# Nanobody mutants against an NADH dehydrogenase delta subunit

The target is a protein from Pseudomonadota annotated as an NADH dehydrogenase delta subunit, possibly just one domain of it.

Target sequence: MMHARVAALAALALVAGCGLPPQGVTQQDIALYDAAAASLGCSMVTEPDYLAAEIQTGLERQQLLDITAYKLSSGGAVRLPDGGVKLTTGACA

The site spans helical and strand surfaces and their adjoining loops. The binder is a 121-residue nanobody, numbered sequentially along its chain rather than by an antibody scheme.

Starting nanobody: QVQLQESGGGLVQAGGSLRLSCTYSGQPVSDYESGWFRQAPGKERETVATIFPGNGATQYADAVKGRFTISRDNAKDTVYLEMNSLKPEDTAVYYCASARIYEDPFTYTNWGQGTQVTVSS

Every structure and every change in binding described here is a prediction, not a measurement. Each mutant is compared with its parent, the best design up to that point. Mutations always refer to the nanobody.

## 1. F106N

Phe106 in CDR3 rests against target Val45, Thr46, Glu47 and Tyr50, and makes a backbone hydrogen bond with target Gly84. The mutant ranks worse and has no reliable pose. A small polar amide is probably a poor cover for this patch.

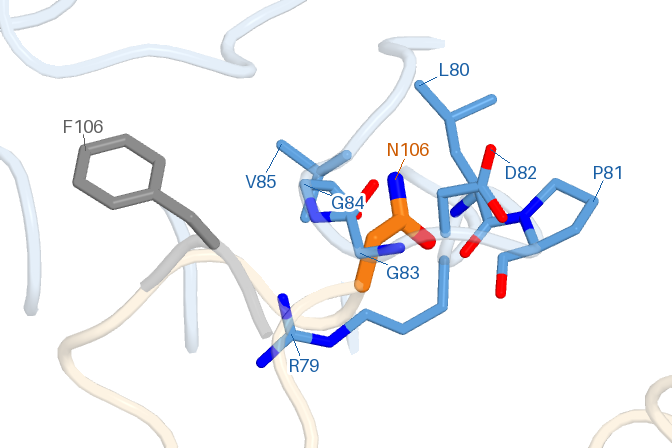
F106N overlaid on the parent's pose near target Arg79 to Val85, with the old side chain gray, the new one orange and target residues blue. Each close-up shows one of several predicted models, with close polar atoms joined by dashes; the discussion ignores those that don't recur across predictions.

## 2. P53S

Pro53 in CDR2 has no lasting contact with the target. The mutation is predicted to be neutral and is not kept. Serine makes no steady contact either, and small gains elsewhere, such as binder Tyr108 meeting target Arg79, leave the ranking about the same.

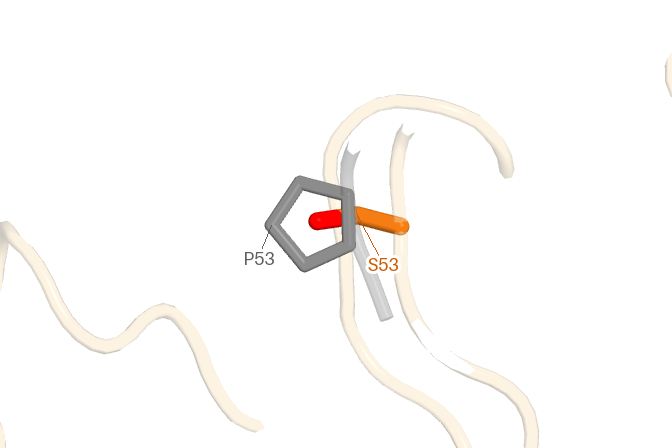
P53S, with no target residue near enough to draw.

## 3. A99L

Ala99 in CDR3 only grazes target Arg79. The mutant comes out far ahead in the prediction and becomes the parent. Leu99 and binder Tyr108 both lie against that arginine, although the backbone bond to target Gly84 is lost. Leucine probably fills space that alanine leaves empty beside the arginine's long side chain.

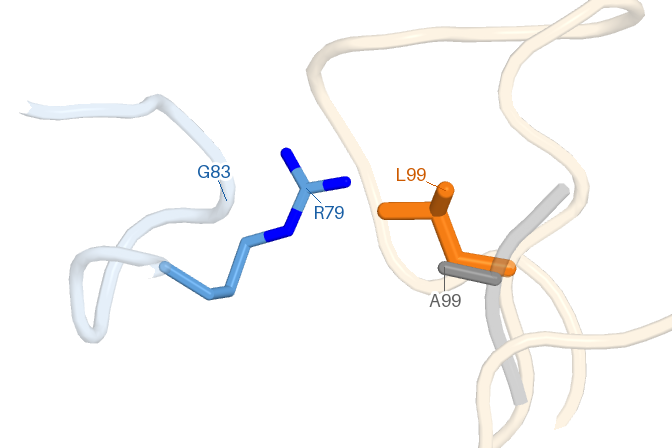
A99L beside target Arg79 and Gly83.

## 4. R100N and T107K

Neither Arg100 nor Thr107, both in CDR3, touches the target consistently. The pair is predicted to be beneficial and is carried forward. Asn100 stays clear, Lys107 brushes target Asp82 and Gly83, and binder Ile101 leaves target Ala69. Lysine near aspartate may be electrostatically favorable, but these contacts explain little and neither mutation can be credited alone.

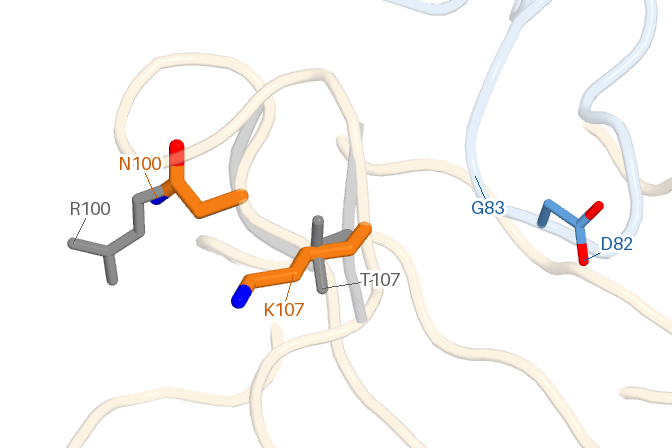
R100N and T107K, with target Asp82 and Gly83.

## 5. L99Y and F106Y

Leu99 leans on target Arg79, and Phe106 covers the target patch of Val45, Thr46, Glu47 and Tyr50. This mutant ranks far lower. Both tyrosines keep those contacts, and Tyr106 adds hydrogen bonds to target Glu47 and Arg61. However, binder Phe52, Gln59 and Pro105 lose interactions with Arg79, suggesting that the extra bulk disturbs the fit around it.

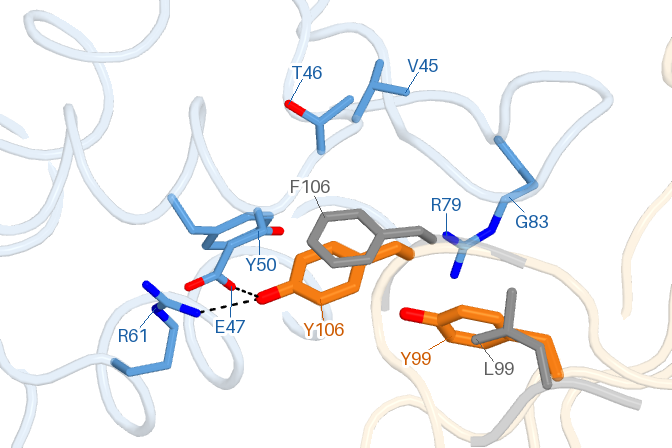
L99Y and F106Y among target Glu47, Tyr50, Arg61 and Arg79.

## 6. A57V and Y102I

Ala57 in CDR2 sits against target Ser73. Tyr102 in CDR3 contacts target Gln62 and Leu65 and hydrogen-bonds to Asp66. The combination is predicted to be strongly deleterious, and no dependable pose emerges. Isoleucine cannot supply tyrosine's hydrogen bond, though valine may also crowd Ser73.

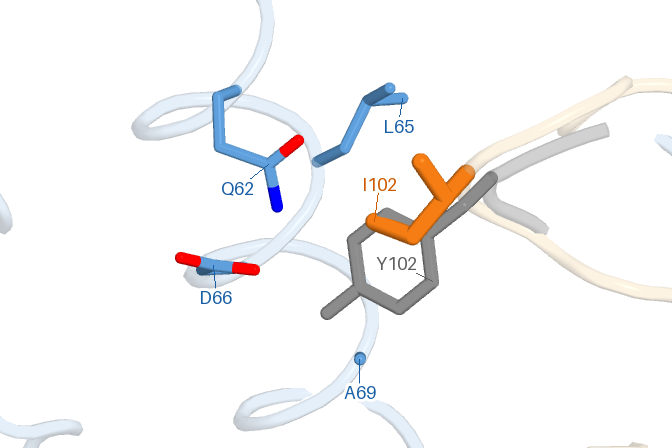
Y102I with target Gln62, Leu65, Asp66 and Ala69.

## 7. I101M and Y102W

Ile101 lies on target Leu65 and Thr68, next to the bond from Tyr102 to target Asp66. The prediction puts the mutant far behind. Both new residues extend to target Ala69, but the Asp66 bond disappears, as do the contacts of binder Phe52, Asn55 and Gln59 with target Arg79, Ser73 and Val78, respectively. Larger side chains on the helix may shift the rest of the nanobody.

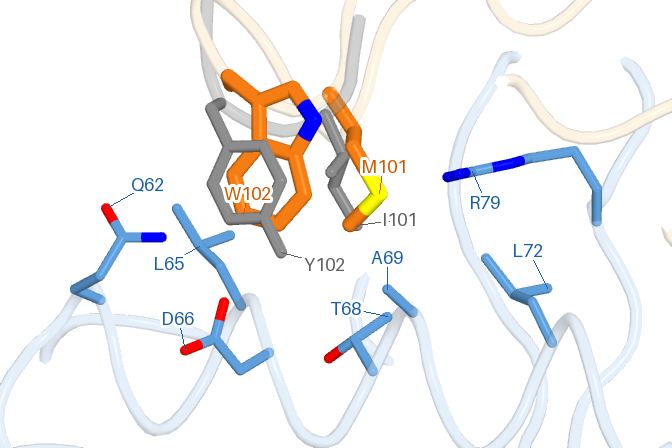
I101M and Y102W along target Leu65, Asp66, Thr68 and Ala69.

## 8. Y102K and F106Q

Tyr102 bonds to target Asp66, while Phe106 sits on the patch around target Tyr50. The mutant ranks much worse, and its placement is uncertain. Flexible polar side chains probably cannot replace the packing of the two rings.

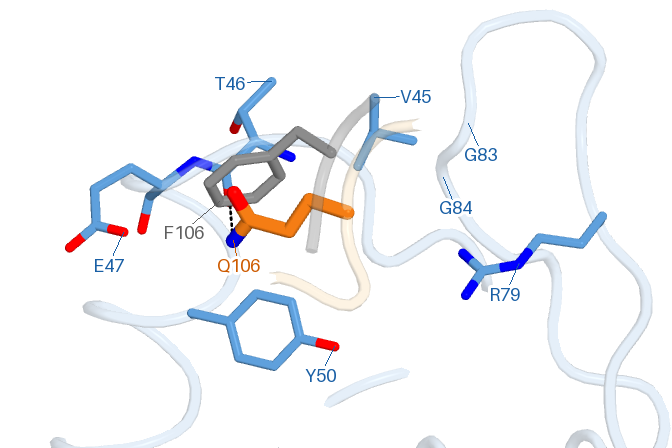
F106Q near target Val45, Thr46, Glu47 and Tyr50.

## 9. L99S and I101W

Leu99 contacts target Arg79, and Ile101 contacts target Leu65 and Thr68. Together the mutations are predicted to be very harmful. Ser99 hydrogen-bonds to Arg79, and Trp101 reaches that arginine while bonding to the Leu65 backbone. Binder Thr47 and Thr50 also meet Arg79, but in CDR2 Phe52 leaves it, and Asn55 and Ala57 lose their interactions with target Ser73. The new bonds apparently do not compensate for the rearrangement.

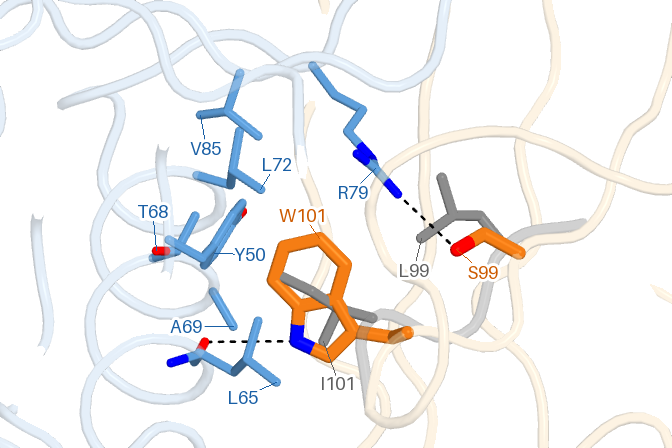
L99S and I101W with target Leu65, Thr68, Ala69 and Arg79.

## 10. N55Y and P105V

Asn55 in CDR2 touches target Cys18 and bonds to the target Ser73 backbone. Pro105 in CDR3 rests on target Tyr50 and Leu65, with a backbone bond to Arg79. The result ranks far below the parent. Val105 preserves proline's contacts, Tyr55 meets target Gly19 without the Ser73 bond, and binder Tyr108 leaves Arg79. These losses, or the removal of proline's rigidity, could be responsible.

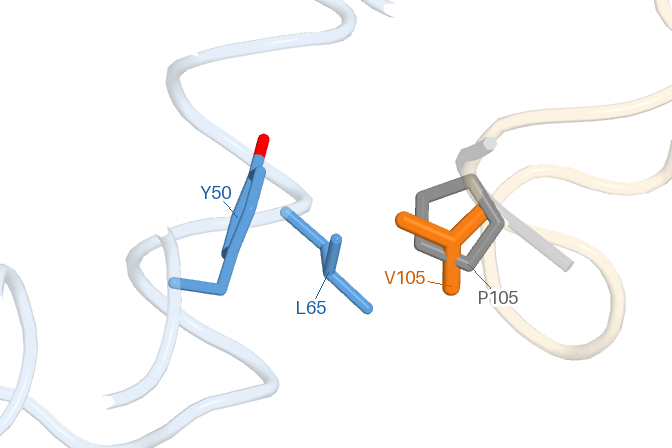
P105V against target Tyr50 and Leu65.

## 11. I101F and K107L

Ile101 sits on target Leu65 and Thr68, and Lys107 skims target Asp82 and Gly83. A strongly deleterious effect is predicted. Leu107 has no stable contact, while Phe101 spreads to target Ala69, Leu72 and Arg79. Binder Phe52 and Tyr108 both lose Arg79, so the ring may displace useful packing, although the lost charge could matter too.

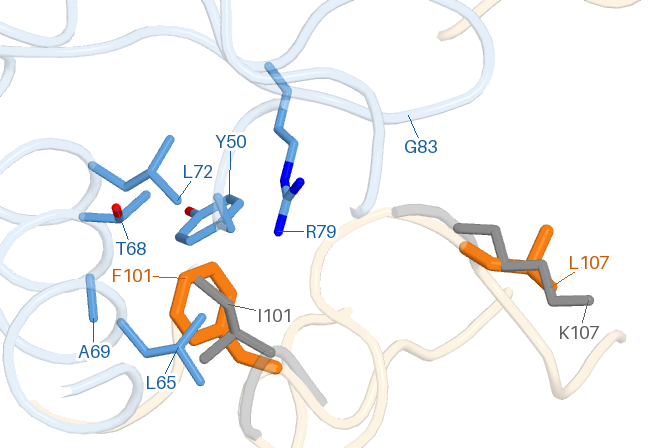
I101F and K107L, with target Leu65, Leu72, Arg79 and Gly83.

## 12. N55W and Y102R

Asn55 bonds to the target Ser73 backbone, and Tyr102 to target Asp66. This pair comes out far behind in the prediction. Trp55 lies on target Cys18 and Gly19 without the Ser73 bond. Arg102 forms a salt bridge with Asp66 but gives up the packing on target Gln62 and Leu65, and binder Tyr108 leaves Arg79. Charge pairing appears insufficient to offset these losses.

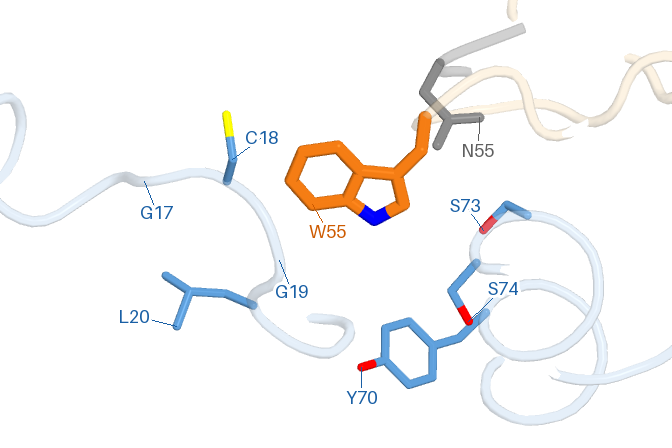
N55W near target Cys18, Gly19 and Ser73.

## 13. S34T and F106L

Ser34 in CDR1 has no steady target contact, and Phe106 covers target Val45, Thr46, Glu47 and Tyr50. The mutations are predicted to be helpful, making this the new parent. Thr34 stays off the target, and Leu106 covers the same patch, which evidently needs no aromatic ring. Binder Ile101 regains target Ala69, while Asn55 loses its bond to target Ser73. Leucine may fit more comfortably, but threonine could contribute indirectly.

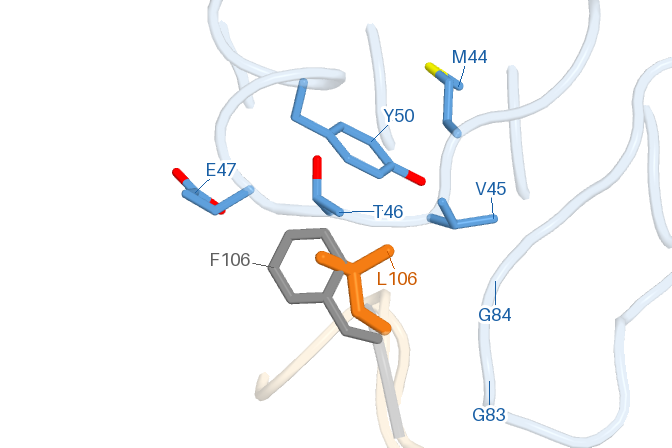
F106L against target Val45, Thr46, Glu47 and Tyr50.

## 14. I101W and Y102N

Ile101 now contacts target Thr68 and Ala69, while Tyr102 still holds target Gln62, Leu65 and Asp66. The mutant ranks much lower. Trp101 meets target Leu65, Ala69 and Leu72, but Asn102 has no lasting contact, probably being too short. Binder Phe52, Pro105 and Leu106 also separate from target Arg79, Tyr50 and Val45, respectively.

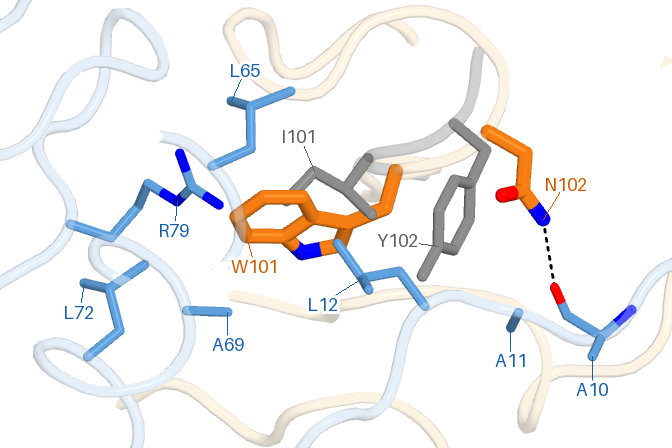
I101W and Y102N, with the parent overlaid on the mutant's pose near target Leu65, Ala69, Leu72 and Arg79.

## 15. Y102H

Tyr102 lies against target Gln62 and Leu65 and bonds to Asp66. The mutation is predicted to be deleterious. His102 hydrogen-bonds to Gln62 but loses the packing and the Asp66 bond. With nothing else changed, this suggests that tyrosine's larger ring and far-reaching hydroxyl suit the helix better.

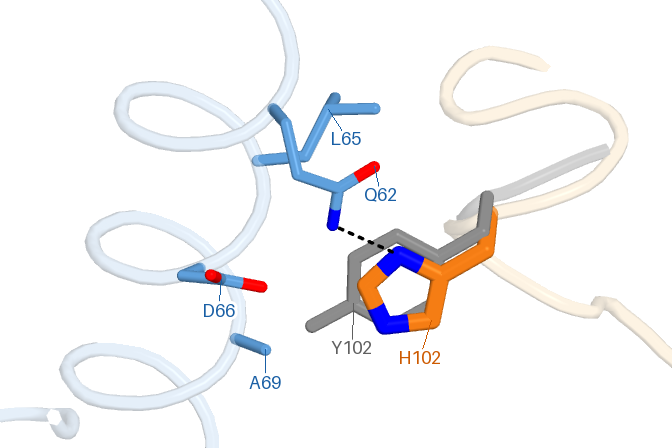
Y102H beside target Gln62, Leu65 and Asp66.

## 16. N55Y and I101V

Asn55 now only brushes target Ser73, and Ile101 rests on target Thr68 and Ala69. The mutant ranks far worse. Tyr55 meets target Gly19, while Val101 makes only glancing contacts. Valine may underfill the space, though tyrosine could share the blame.

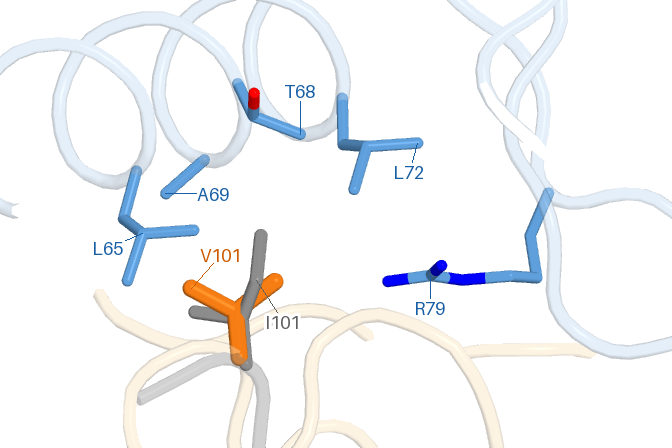
I101V near target Leu65, Thr68, Ala69 and Arg79.

## 17. E33A and Y102K

Glu33 in CDR1 forms a salt bridge with target Arg79, and Tyr102 bonds to target Asp66. The pair is predicted to be very harmful, with no trustworthy pose. Removing both the charge partner and the ring probably weakens separate anchors.

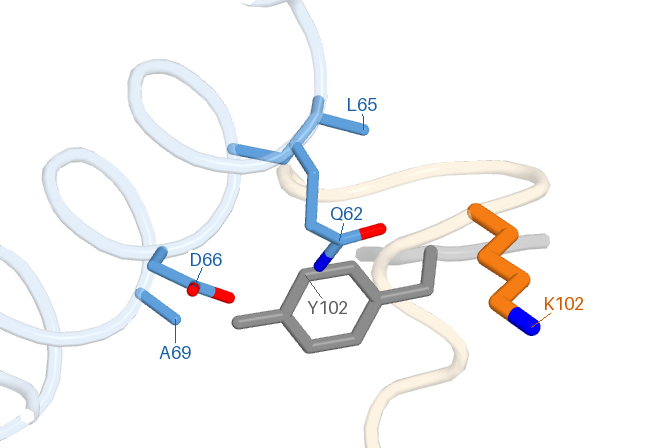
Y102K near target Gln62, Leu65 and Asp66.

## The best design and the target's preferences

Mutant 13 is the best design, carrying S34T, A99L, R100N, F106L and T107K. It ranks far above the start, and its interface is predicted with confidence.

Final nanobody: QVQLQESGGGLVQAGGSLRLSCTYSGQPVSDYETGWFRQAPGKERETVATIFPGNGATQYADAVKGRFTISRDNAKDTVYLEMNSLKPEDTAVYYCASLNIYEDPLKYTNWGQGTQVTVSS

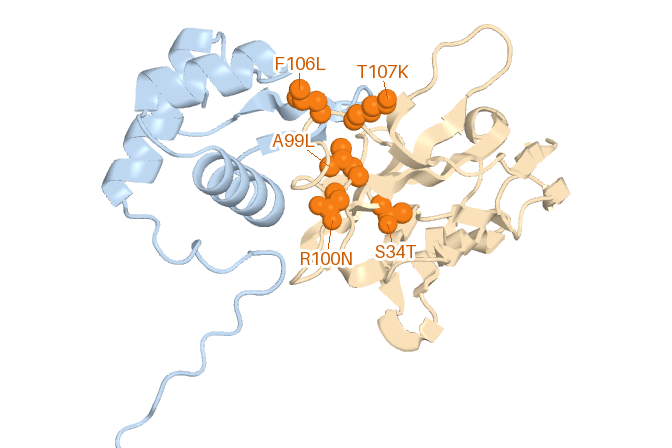
The final complex, with the target pale blue, the nanobody pale orange and side chains that differ from the start as orange spheres.

The predictions favor a nanobody that surrounds target Arg79. Binder Glu33 supplies the opposite charge, Phe52, Leu99 and Tyr108 pack against it, and Gln59 and Pro105 make hydrogen bonds with it. Leucine in place of alanine at 99 is the one large gain traceable to a single mutation.

On the target helix from Gln62 to Ser73, they favor binder Tyr102, which combines packing with a bond to Asp66, and a medium-sized aliphatic residue, Ile101. The patch around target Tyr50 suits binder Pro105 and a nonpolar leucine or phenylalanine at 106.

The predictions argue against replacing Tyr102 or putting a polar amide at 106. They also disfavor large rings at binder positions 55, 99 and 101, though that evidence comes only from paired mutations. Extra hydrogen bonds or broader contact repeatedly fail to improve predicted binding when the existing packing around target Arg79 is lost.